# Refining a minibinder against an ArsR-type protein

The target is an HTH arsR-type domain-containing protein from the Microgenomates group.

Target sequence: MSFFLKILSEENRLRLLKELSKKENCVCDLVKSTKLSQSLISHHIADLKDFGLIKGREVGPRTYYSLTRKGQKVVQILGEVEV

Starting minibinder sequence: MSKLDRLALFLYLIYKVAGENAPKKLEERGLGEEALKAIEEYYEKLKKKYPKTVKKVEEELEEEEEEEEE

Folding the sequences together gives this model.
Amino acid sequence: MSFFLKILSEENRLRLLKELSKKENCVCDLVKSTKLSQSLISHHIADLKDFGLIKGREVGPRTYYSLTRKGQKVVQILGEVEV
Amino acid sequence: MSKLDRLALFLYLIYKVAGENAPKKLEERGLGEEALKAIEEYYEKLKKKYPKTVKKVEEELEEEEEEEEE
């Protein structure tokens, strides 16, 4: 059953990646767009960074996240298979 | 392609992108060998359900690994 829970968690990670494909986002932006808690978003962000799909850019007290090339490719592939 | 199928493909892509070089990071998130086996089994089902789609996915993955530009 842990695999099924991981699939559900991936829905949230995919939603975050799609938001990041539109523009750079800080965690507060992602809270607004996904309605996930800040702590959950921070956890998924750490995972996506470890996977090499996103990168952070520090701007004052905030970090803005954007897709890496690998992250862009993943989103592109998933978008193409959906059509 | 169903939502579940897309999410399973996303998991497979994470595994391929994170590479075989990061198994500890995958294990820390519950994507160790047991999860990997389940991902691969499901991916084989996706190959049968969506052969053209999976072929395109594999071509895109091969292209990125060979070029490694940007």
């Amino acid at each position: 059953m842990s695999f099924f829970l991981k699939i559900l968690s991936e829905e949230n990670r995919l939603r975050l990646l799609k938001e990041l494909s539109k523009k750079e986002n800080c965690v507060c932006d992602l809270v607004k767009s996904t309605k996930l808690s800040q702590s959950l978003i921070s956890h998924h962000i750490a995972d996506l960074k470890d996977f090499g799909l996103i990168k952070g850019r520090e701007v004052g007290p905030r970090t803005y996240y954007s897709l890496t090339r690998k992250g862009q490719k993943v989103v592109q592939i998933l978008g193409e298979v959906e059509v | 392609m169903s939502k579940l199928d897309r999410l399973a493909l996303f998991l497979y892509l994470i595994y391929k992108v994170a590479g075989e070089n990061a198994p500890k990071k995958l294990e820390e998130r519950g994507l160790g060998e047991e999860a990997l086996k389940a991902i691969e089994e499901y991916y084989e089902k996706l190959k049968k359900k969506y052969p053209k789609t999976v072929k395109k996915v594999e071509e895109e993955l091969e292209e990125e690994e060979e070029e490694e530009e940007e």

Nothing here comes from measurement; every structure and every effect on binding is a computed prediction.

## Candidate 1

The binder receives p.Leu7Val and p.Lys25Leu. Its Leu7 rests against target Ile7 and Glu11, and Lys25 against target Asp50. Introducing these changes is predicted to lower binding, so the starting design remains the reference, the best design so far. The variant cannot be placed reliably on the target. Valine may be too short, or leucine a poor neighbour for an acid.

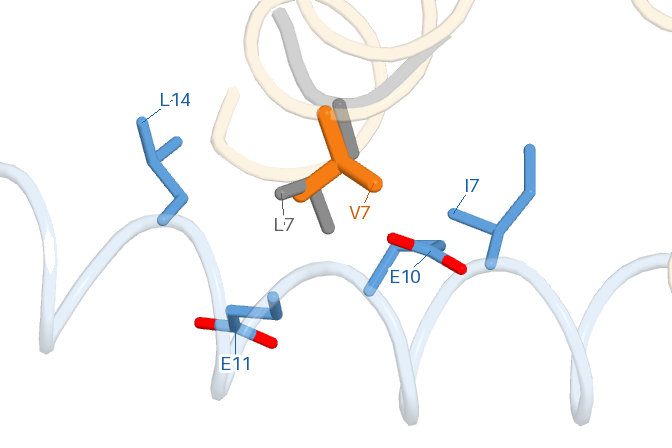
The p.Leu7Val change, old side chain gray and new orange, with target Ile7, Glu10, Glu11 and Leu14 in blue. Here and below, any dashes link polar atoms that lie close in one sampled model; some don't hold up in repeat predictions, and the text doesn't count them.

## Candidate 2

Next come p.Leu13Tyr, p.Arg29Met and p.Glu64Val. Leu13, in the binder's first helix, contacts target Val74, Ile77 and Leu78. Loop residue Arg29 touches target Phe51 and forms a salt bridge with Asp47, while Glu64 only grazes the target. In this variant, the binder's predicted hold is far weaker, and no dependable pose emerges. Tyrosine may crowd the hydrophobic patch, and methionine cannot supply arginine's charge.

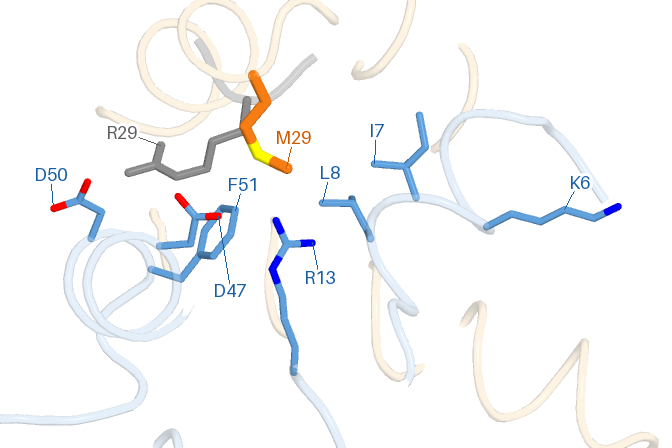
The p.Arg29Met change, with target residues including Asp47, Asp50 and Phe51.

## Candidate 3

This candidate combines p.Leu13Gln, p.Leu26Lys and p.Arg29Ile. Binder Leu13 and Arg29 have the contacts just described, and Leu26, in the second helix, leans on target Phe51. Owing to these changes, the modelled complex weakens sharply. Its geometry is uncertain, but it plausibly suffers from putting polar groups against oily surfaces while also giving up a salt bridge.

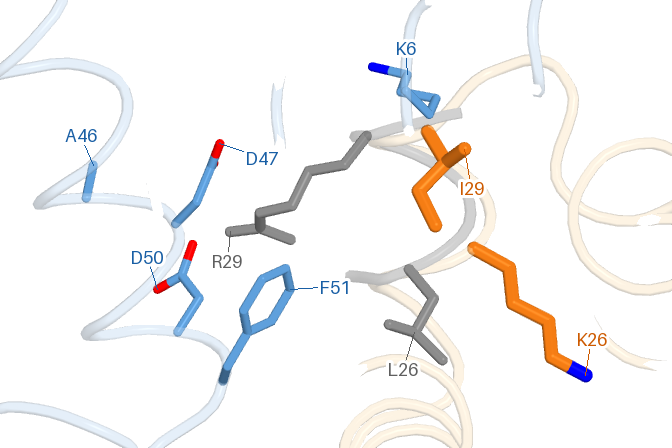
Changes p.Arg29Ile and p.Leu26Lys, overlaid on the reference pose, with target Asp47, Asp50 and Phe51.

## Candidate 4

The changes are p.Arg29Thr, p.Gly30Gln and p.Glu70Gln. Binder Arg29 pairs with target Asp47, Gly30 brushes target Lys6, and the binder's terminal Glu70 has no lasting contact. Once these are made, the predicted interaction is undermined. There is no trustworthy pose to inspect, though losing the charge pair or glycine's flexibility in the loop could be responsible.

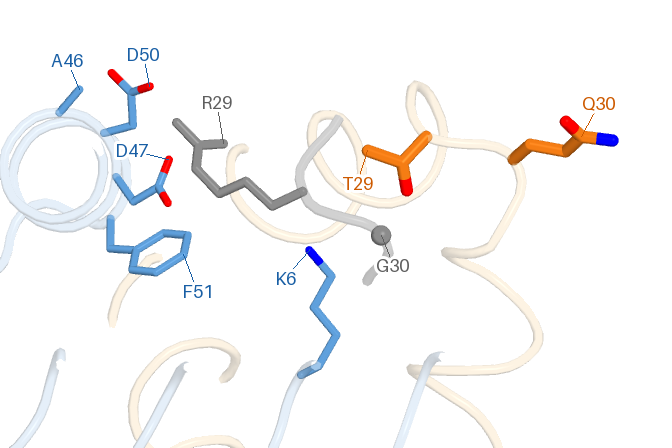
Changes p.Arg29Thr and p.Gly30Gln, overlaid on the reference pose, with target Lys6, Asp47 and Phe51.

## Candidate 5

Here p.Met1Pro replaces a residue lying against target Val81, and p.Leu31Met one against target Lys6. With these changes, predicted affinity roughly holds, and the reference stays. Pro1 only skims target Val81 and Glu82, Met31 skims target Phe51, and binder Leu9 loses target Leu78. The original contacts seem to be dispensable.

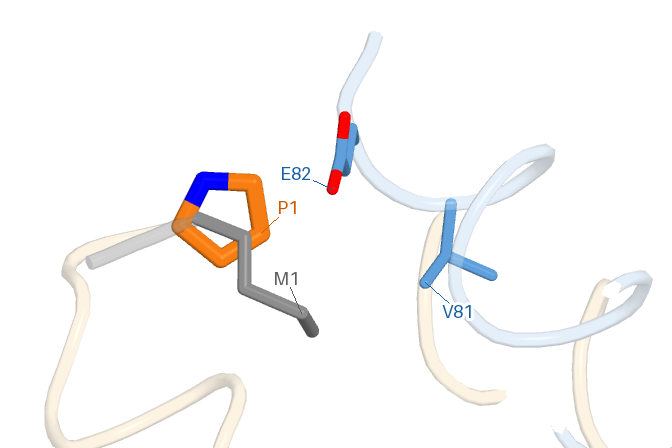
The p.Met1Pro change beside target Val81 and Glu82.

## Candidate 6

This candidate carries p.Val17Ile, p.Ala18Gly and p.Glu64Phe. Val17 contacts target Leu53 and Lys70, Ala18 grazes target Phe51, and Glu64, in the fourth helix, hardly reaches target Arg69, Lys70 and Lys73. Introducing the three is predicted to raise binding, and this becomes the reference.

Ile17 now meets target Lys70, Lys73 and Val74, while Phe64 settles against target Arg69, Lys70 and Lys73. Lysine and arginine have long hydrocarbon stems, which probably offer a surface for larger nonpolar groups, although no single change can be credited.

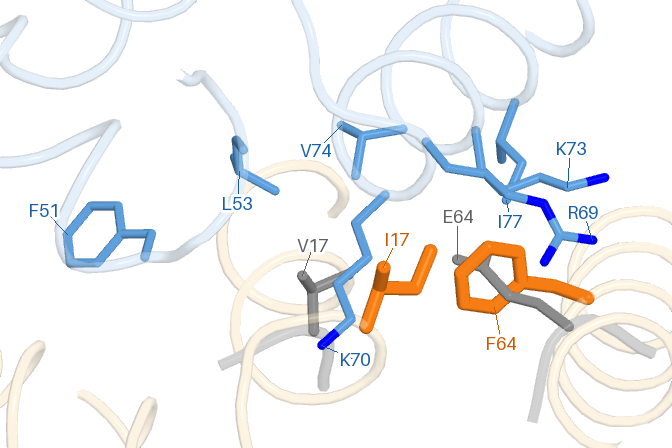
Changes p.Val17Ile and p.Glu64Phe, with target Leu53, Arg69, Lys70, Lys73 and Val74.

## Candidate 7

The next pair is p.Leu9His and p.Leu31Phe. Leu9 lies on target Leu78 and Val81, and Leu31 on target Lys6. In this variant, the binder's computed hold is much weaker, with no clear binding arrangement. Histidine may be too polar for its two aliphatic partners, or phenylalanine too bulky for the loop.

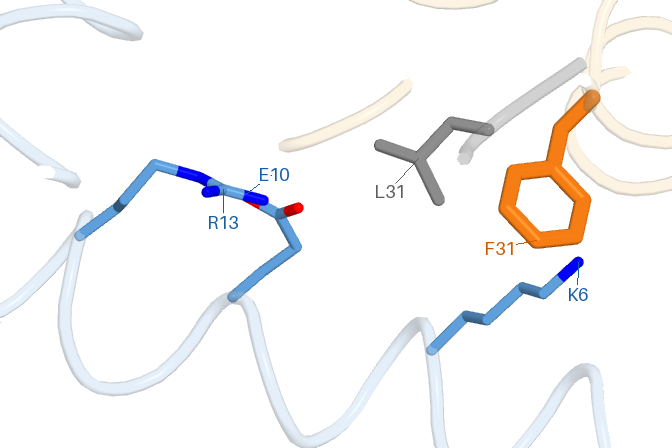
The p.Leu31Phe change, overlaid on the reference pose, with target Lys6, Glu10 and Arg13.

## Candidate 8

Now come p.Ile14Thr and p.Glu60Arg. Ile14 contacts target Phe51. Glu60 forms a salt bridge with target Lys73, hydrogen-bonds to Gln76 and touches Ile77, but also sits near the target's negative Glu80. Owing to the two changes, the modelled complex strengthens, and both join the reference.

Arg60 keeps target Ile77 and forms a salt bridge with Glu80, while Thr14 touches target Phe51 and Leu53. Turning repulsion into attraction is a likely benefit, though the smaller threonine may contribute too.

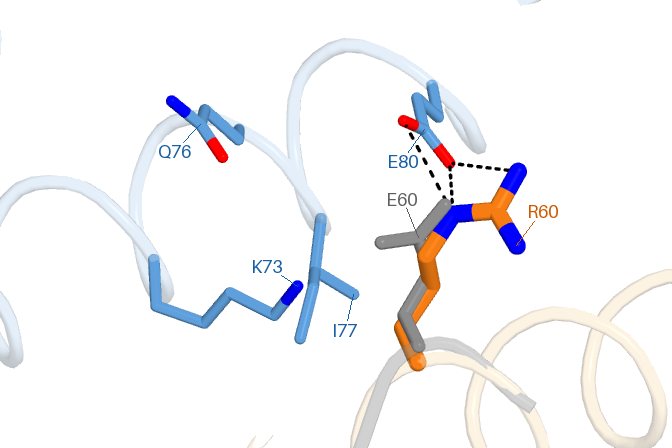
The p.Glu60Arg change, with target Lys73, Gln76, Ile77 and Glu80.

## Candidate 9

Three first-helix leucines change through p.Leu7Ala, p.Leu11Ile and p.Leu13Met. Leu7 contacts target Glu11 and Leu14, Leu11 target Glu10, and Leu13 target Val74, Ile77 and Leu78. As a result, predicted affinity decreases steeply, and the binder's position becomes uncertain. All three replacements are nonpolar, which suggests that size and shape matter along this helix as well as oiliness.

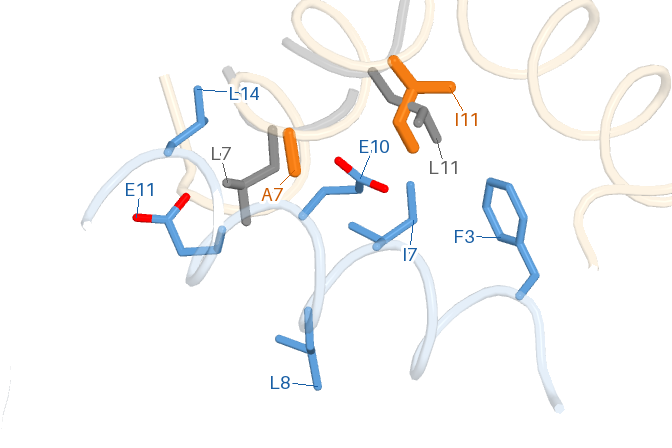
Changes p.Leu7Ala and p.Leu11Ile, with target Ile7, Glu10, Glu11 and Leu14.

## Candidate 10

This candidate pairs p.Ala8Leu with p.Glu65Val. Binder Ala8 sits against target Ile7, while binder Glu65 has no consistent partner. Once both are made, the interaction is expected to suffer. Leu8 reaches target Phe3 as well as Ile7, but binder Leu4, Phe10 and Thr14 lose target Ile7, Glu10 and Leu53, respectively. Despite some new contacts elsewhere, the added bulk may shift the helix unfavorably.

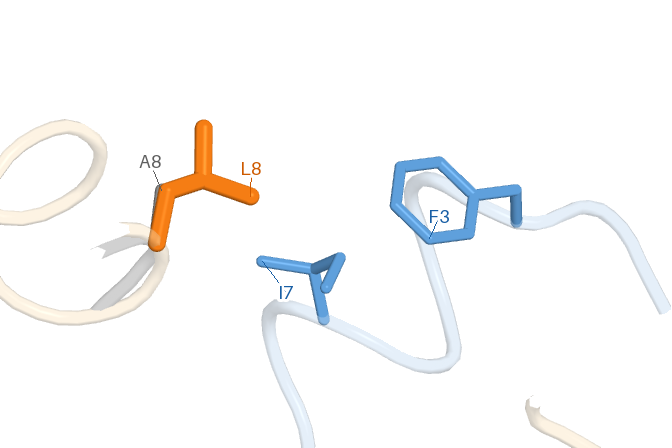
The p.Ala8Leu change beside target Phe3 and Ile7.

## Candidate 11

The changes are p.Ala35Tyr and p.Arg60Ala. Ala35, in the third helix, just brushes target Phe3, and Arg60 engages target Ile77 and Glu80. Introducing them is predicted to leave binding about the same, so the reference stands. Tyr35 rests on target Phe3 and Lys6, while Ala60 keeps only target Ile77. The new packing may offset the lost salt bridge, or neither may matter much.

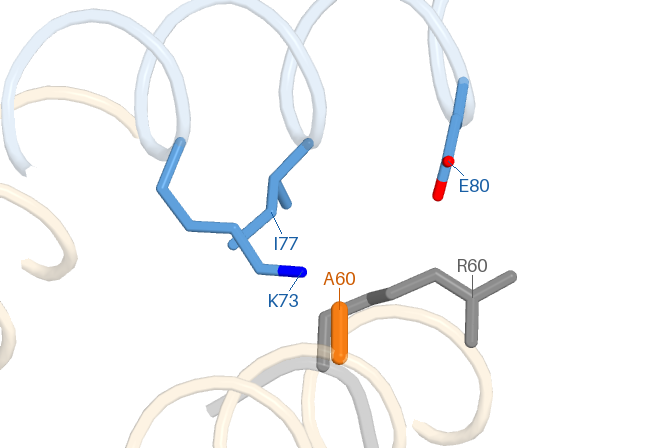
The p.Arg60Ala change, with target Lys73, Ile77 and Glu80.

## Candidate 12

Two aspartates arrive through p.Ala8Asp and p.Glu68Asp. Ala8 contacts target Ile7, and Glu68 forms a salt bridge with target Arg69. In this variant, the binder's predicted hold is far weaker, and no pose can be trusted. Pressing a charge against isoleucine is probably costly, and the shorter acid at position 68 may also fall short of its partner.

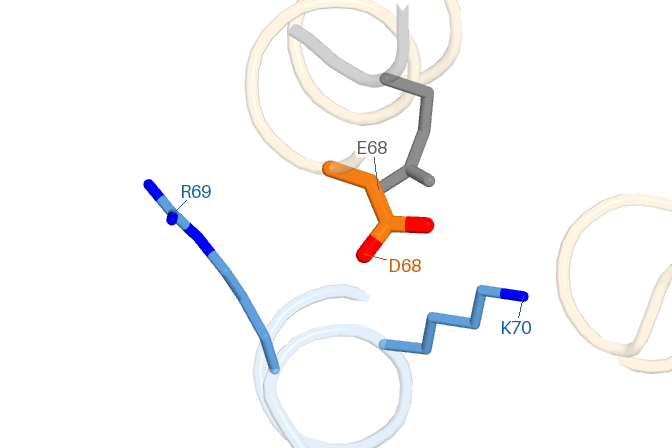
The p.Glu68Asp change, with target Arg69 and Lys70.

## Candidate 13

This candidate combines p.Lys3His, p.Leu13Thr and p.Ile39Thr. Lys3 pairs with target Glu11, Leu13 covers target Val74, Ile77 and Leu78, and Ile39 touches target Phe3. Owing to these changes, the computed complex weakens greatly. The new contacts are unresolved, but a mostly neutral histidine likely gives up the salt bridge, and both threonines offer less hydrophobic surface.

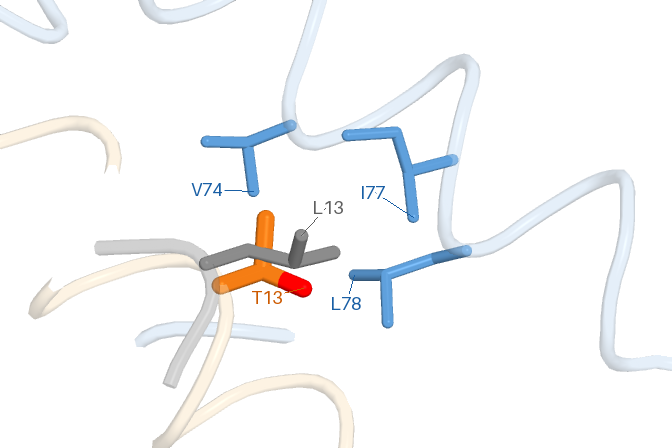
The p.Leu13Thr change, with target Val74, Ile77 and Leu78.

## Candidate 14

Next are p.Lys25Arg, p.Leu26Asn and p.Gly30Val. Lys25 contacts target Asp50 and Phe51, binder Leu26 grazes that same ring, and binder Gly30 has no stable contact. Once these are made, the predicted interaction is roughly preserved, and the reference is kept. Arg25 forms salt bridges with target Asp47 and Asp50, but binder Arg29 loses its bridge to Asp47, and binder Glu28 approaches that acid. The gains and losses may cancel.

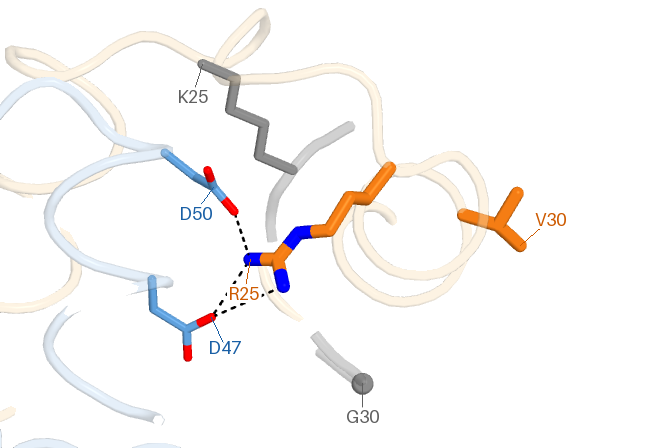
Changes p.Lys25Arg and p.Gly30Val, with the old binder overlaid on the new pose beside target Asp47 and Asp50.

## Candidate 15

Here the changes are p.Thr14Leu, p.Ile39Tyr and p.Val57Leu. Thr14 sits on target Phe51 and Leu53, Ile39 on target Phe3, and Val57 on target Ile77. As a result, modelled affinity drops sharply. Tyr39 retains its partner, but Leu14 and Leu57 only skim theirs, and binder Leu9, Phe10 and Ile17 lose some packing. Every replacement is larger, so the extra volume may prop the surfaces apart.

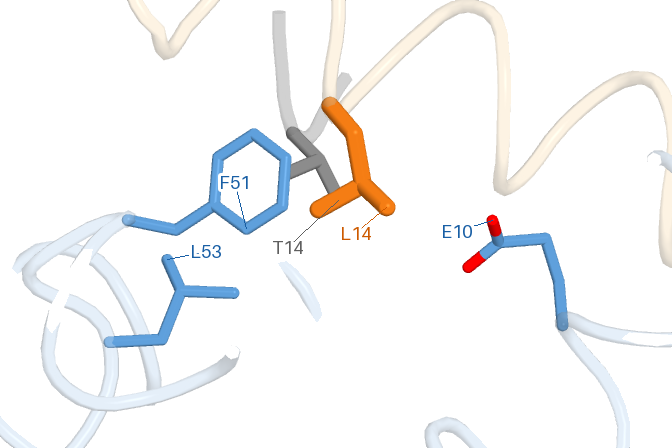
The p.Thr14Leu change, with target Glu10, Phe51 and Leu53.

## Candidate 16

Three starting residues return through p.Thr14Ile, p.Ile17Val and p.Gly18Ala. Thr14 contacts target Phe51 and Leu53, Ile17 target Lys70, Lys73 and Val74, and Gly18 lightly meets target Phe51 and Lys70. Introducing these reversions is predicted to lower binding.

Ile14 and Ala18 keep the same partners, but Val17 misses target Lys73, and binder Glu67 loses its salt bridge with target Arg69. Since binder Arg60 and Phe64 are still present, at least one of Thr14, Ile17 and Gly18 appears to help, perhaps through isoleucine's longer reach.

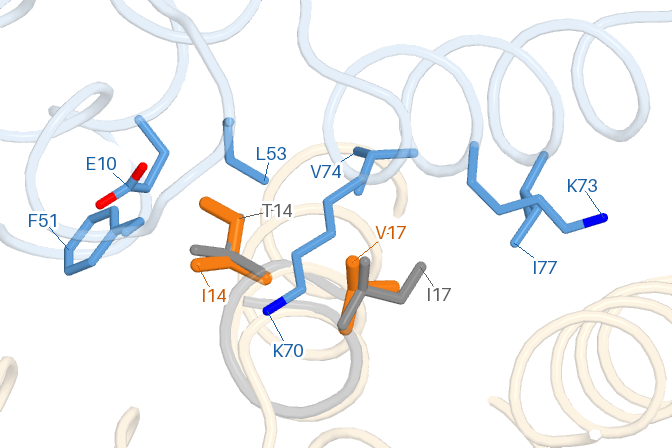
Changes p.Ile17Val and p.Thr14Ile, with target Phe51, Leu53, Lys70, Lys73 and Val74.

## Candidate 17

This pair is p.Ile39Leu and p.Glu68Gln. Ile39 touches target Phe3, and Glu68 pairs with target Arg69. In this variant, the binder's expected hold is essentially unchanged, and the reference stays. Leu39 still meets target Phe3, while Gln68 only brushes target Arg69 and Lys70. The lost salt bridge may be minor, or offset by a new one between binder Arg29 and target Asp50. This tolerance points toward p.Ala8Asp as the larger problem in candidate 12.

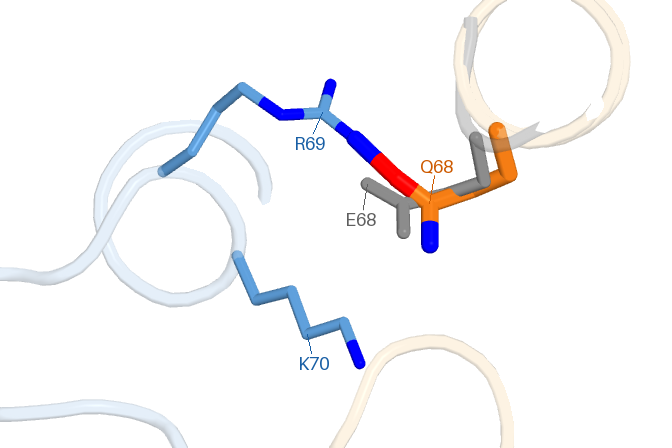
The p.Glu68Gln change, with target Arg69 and Lys70.

## Candidate 18

The changes are p.Lys3Arg, p.Asn21Asp and p.Lys56Ile. Lys3 forms a salt bridge with target Glu11, binder Asn21 has no regular partner, and Lys56 scarcely reaches target Glu80. Owing to these changes, the predicted complex strengthens greatly, making this the new reference.

Arg3 keeps the salt bridge, Asp21 still lacks a partner, and Ile56 lies against target Val81. Binder Tyr15 and Ala22 also gain contact with target Phe51, though a few contacts fade elsewhere. Matching isoleucine with valine plausibly helps, but the contacts do not fully explain so large a gain.

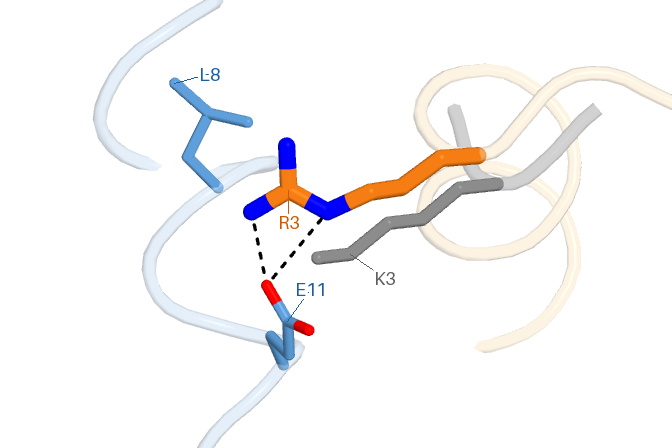
The p.Lys3Arg change beside target Leu8 and Glu11.

## The resulting design

Candidate 18 is the best overall, with far better predicted binding than the start. It carries p.Lys3Arg, p.Ile14Thr, p.Val17Ile, p.Ala18Gly, p.Asn21Asp, p.Lys56Ile, p.Glu60Arg and p.Glu64Phe.

Final sequence: MSRLDRLALFLYLTYKIGGEDAPKKLEERGLGEEALKAIEEYYEKLKKKYPKTVKIVEERLEEFEEEEEE

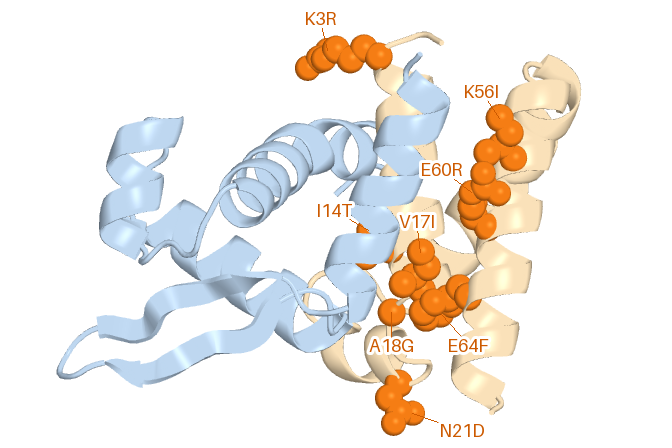
The whole final complex, target pale blue and binder pale orange, with side chains that differ from the start as orange spheres.

## What this target wants

The predictions favor a closely fitted, mostly nonpolar first helix. Binder Phe10, never varied, spans target Glu10, Arg13, Leu14, Leu17, Val74 and Leu78. Around it, the favored binder residues are leucines at 7, 9, 11 and 13, small side chains at 8 and 14, and Ile17 with Gly18. Elsewhere, the models favor hydrophobic groups: Ile56 on target Val81, Phe64 along target Lys70 and Lys73, and isoleucine or leucine at 39 on target Phe3.

They also favor positive side chains facing the target's acids: binder position 3 at Glu11, 29 at Asp47 and Asp50, and, less strictly, 60 at Glu80.

The predictions argue against replacing binder Leu13, shortening Leu7, removing the charge at 29, adding bulk or charge at 8, or placing leucine at 14. Because every change was tested alongside others, these preferences remain inferences about individual positions.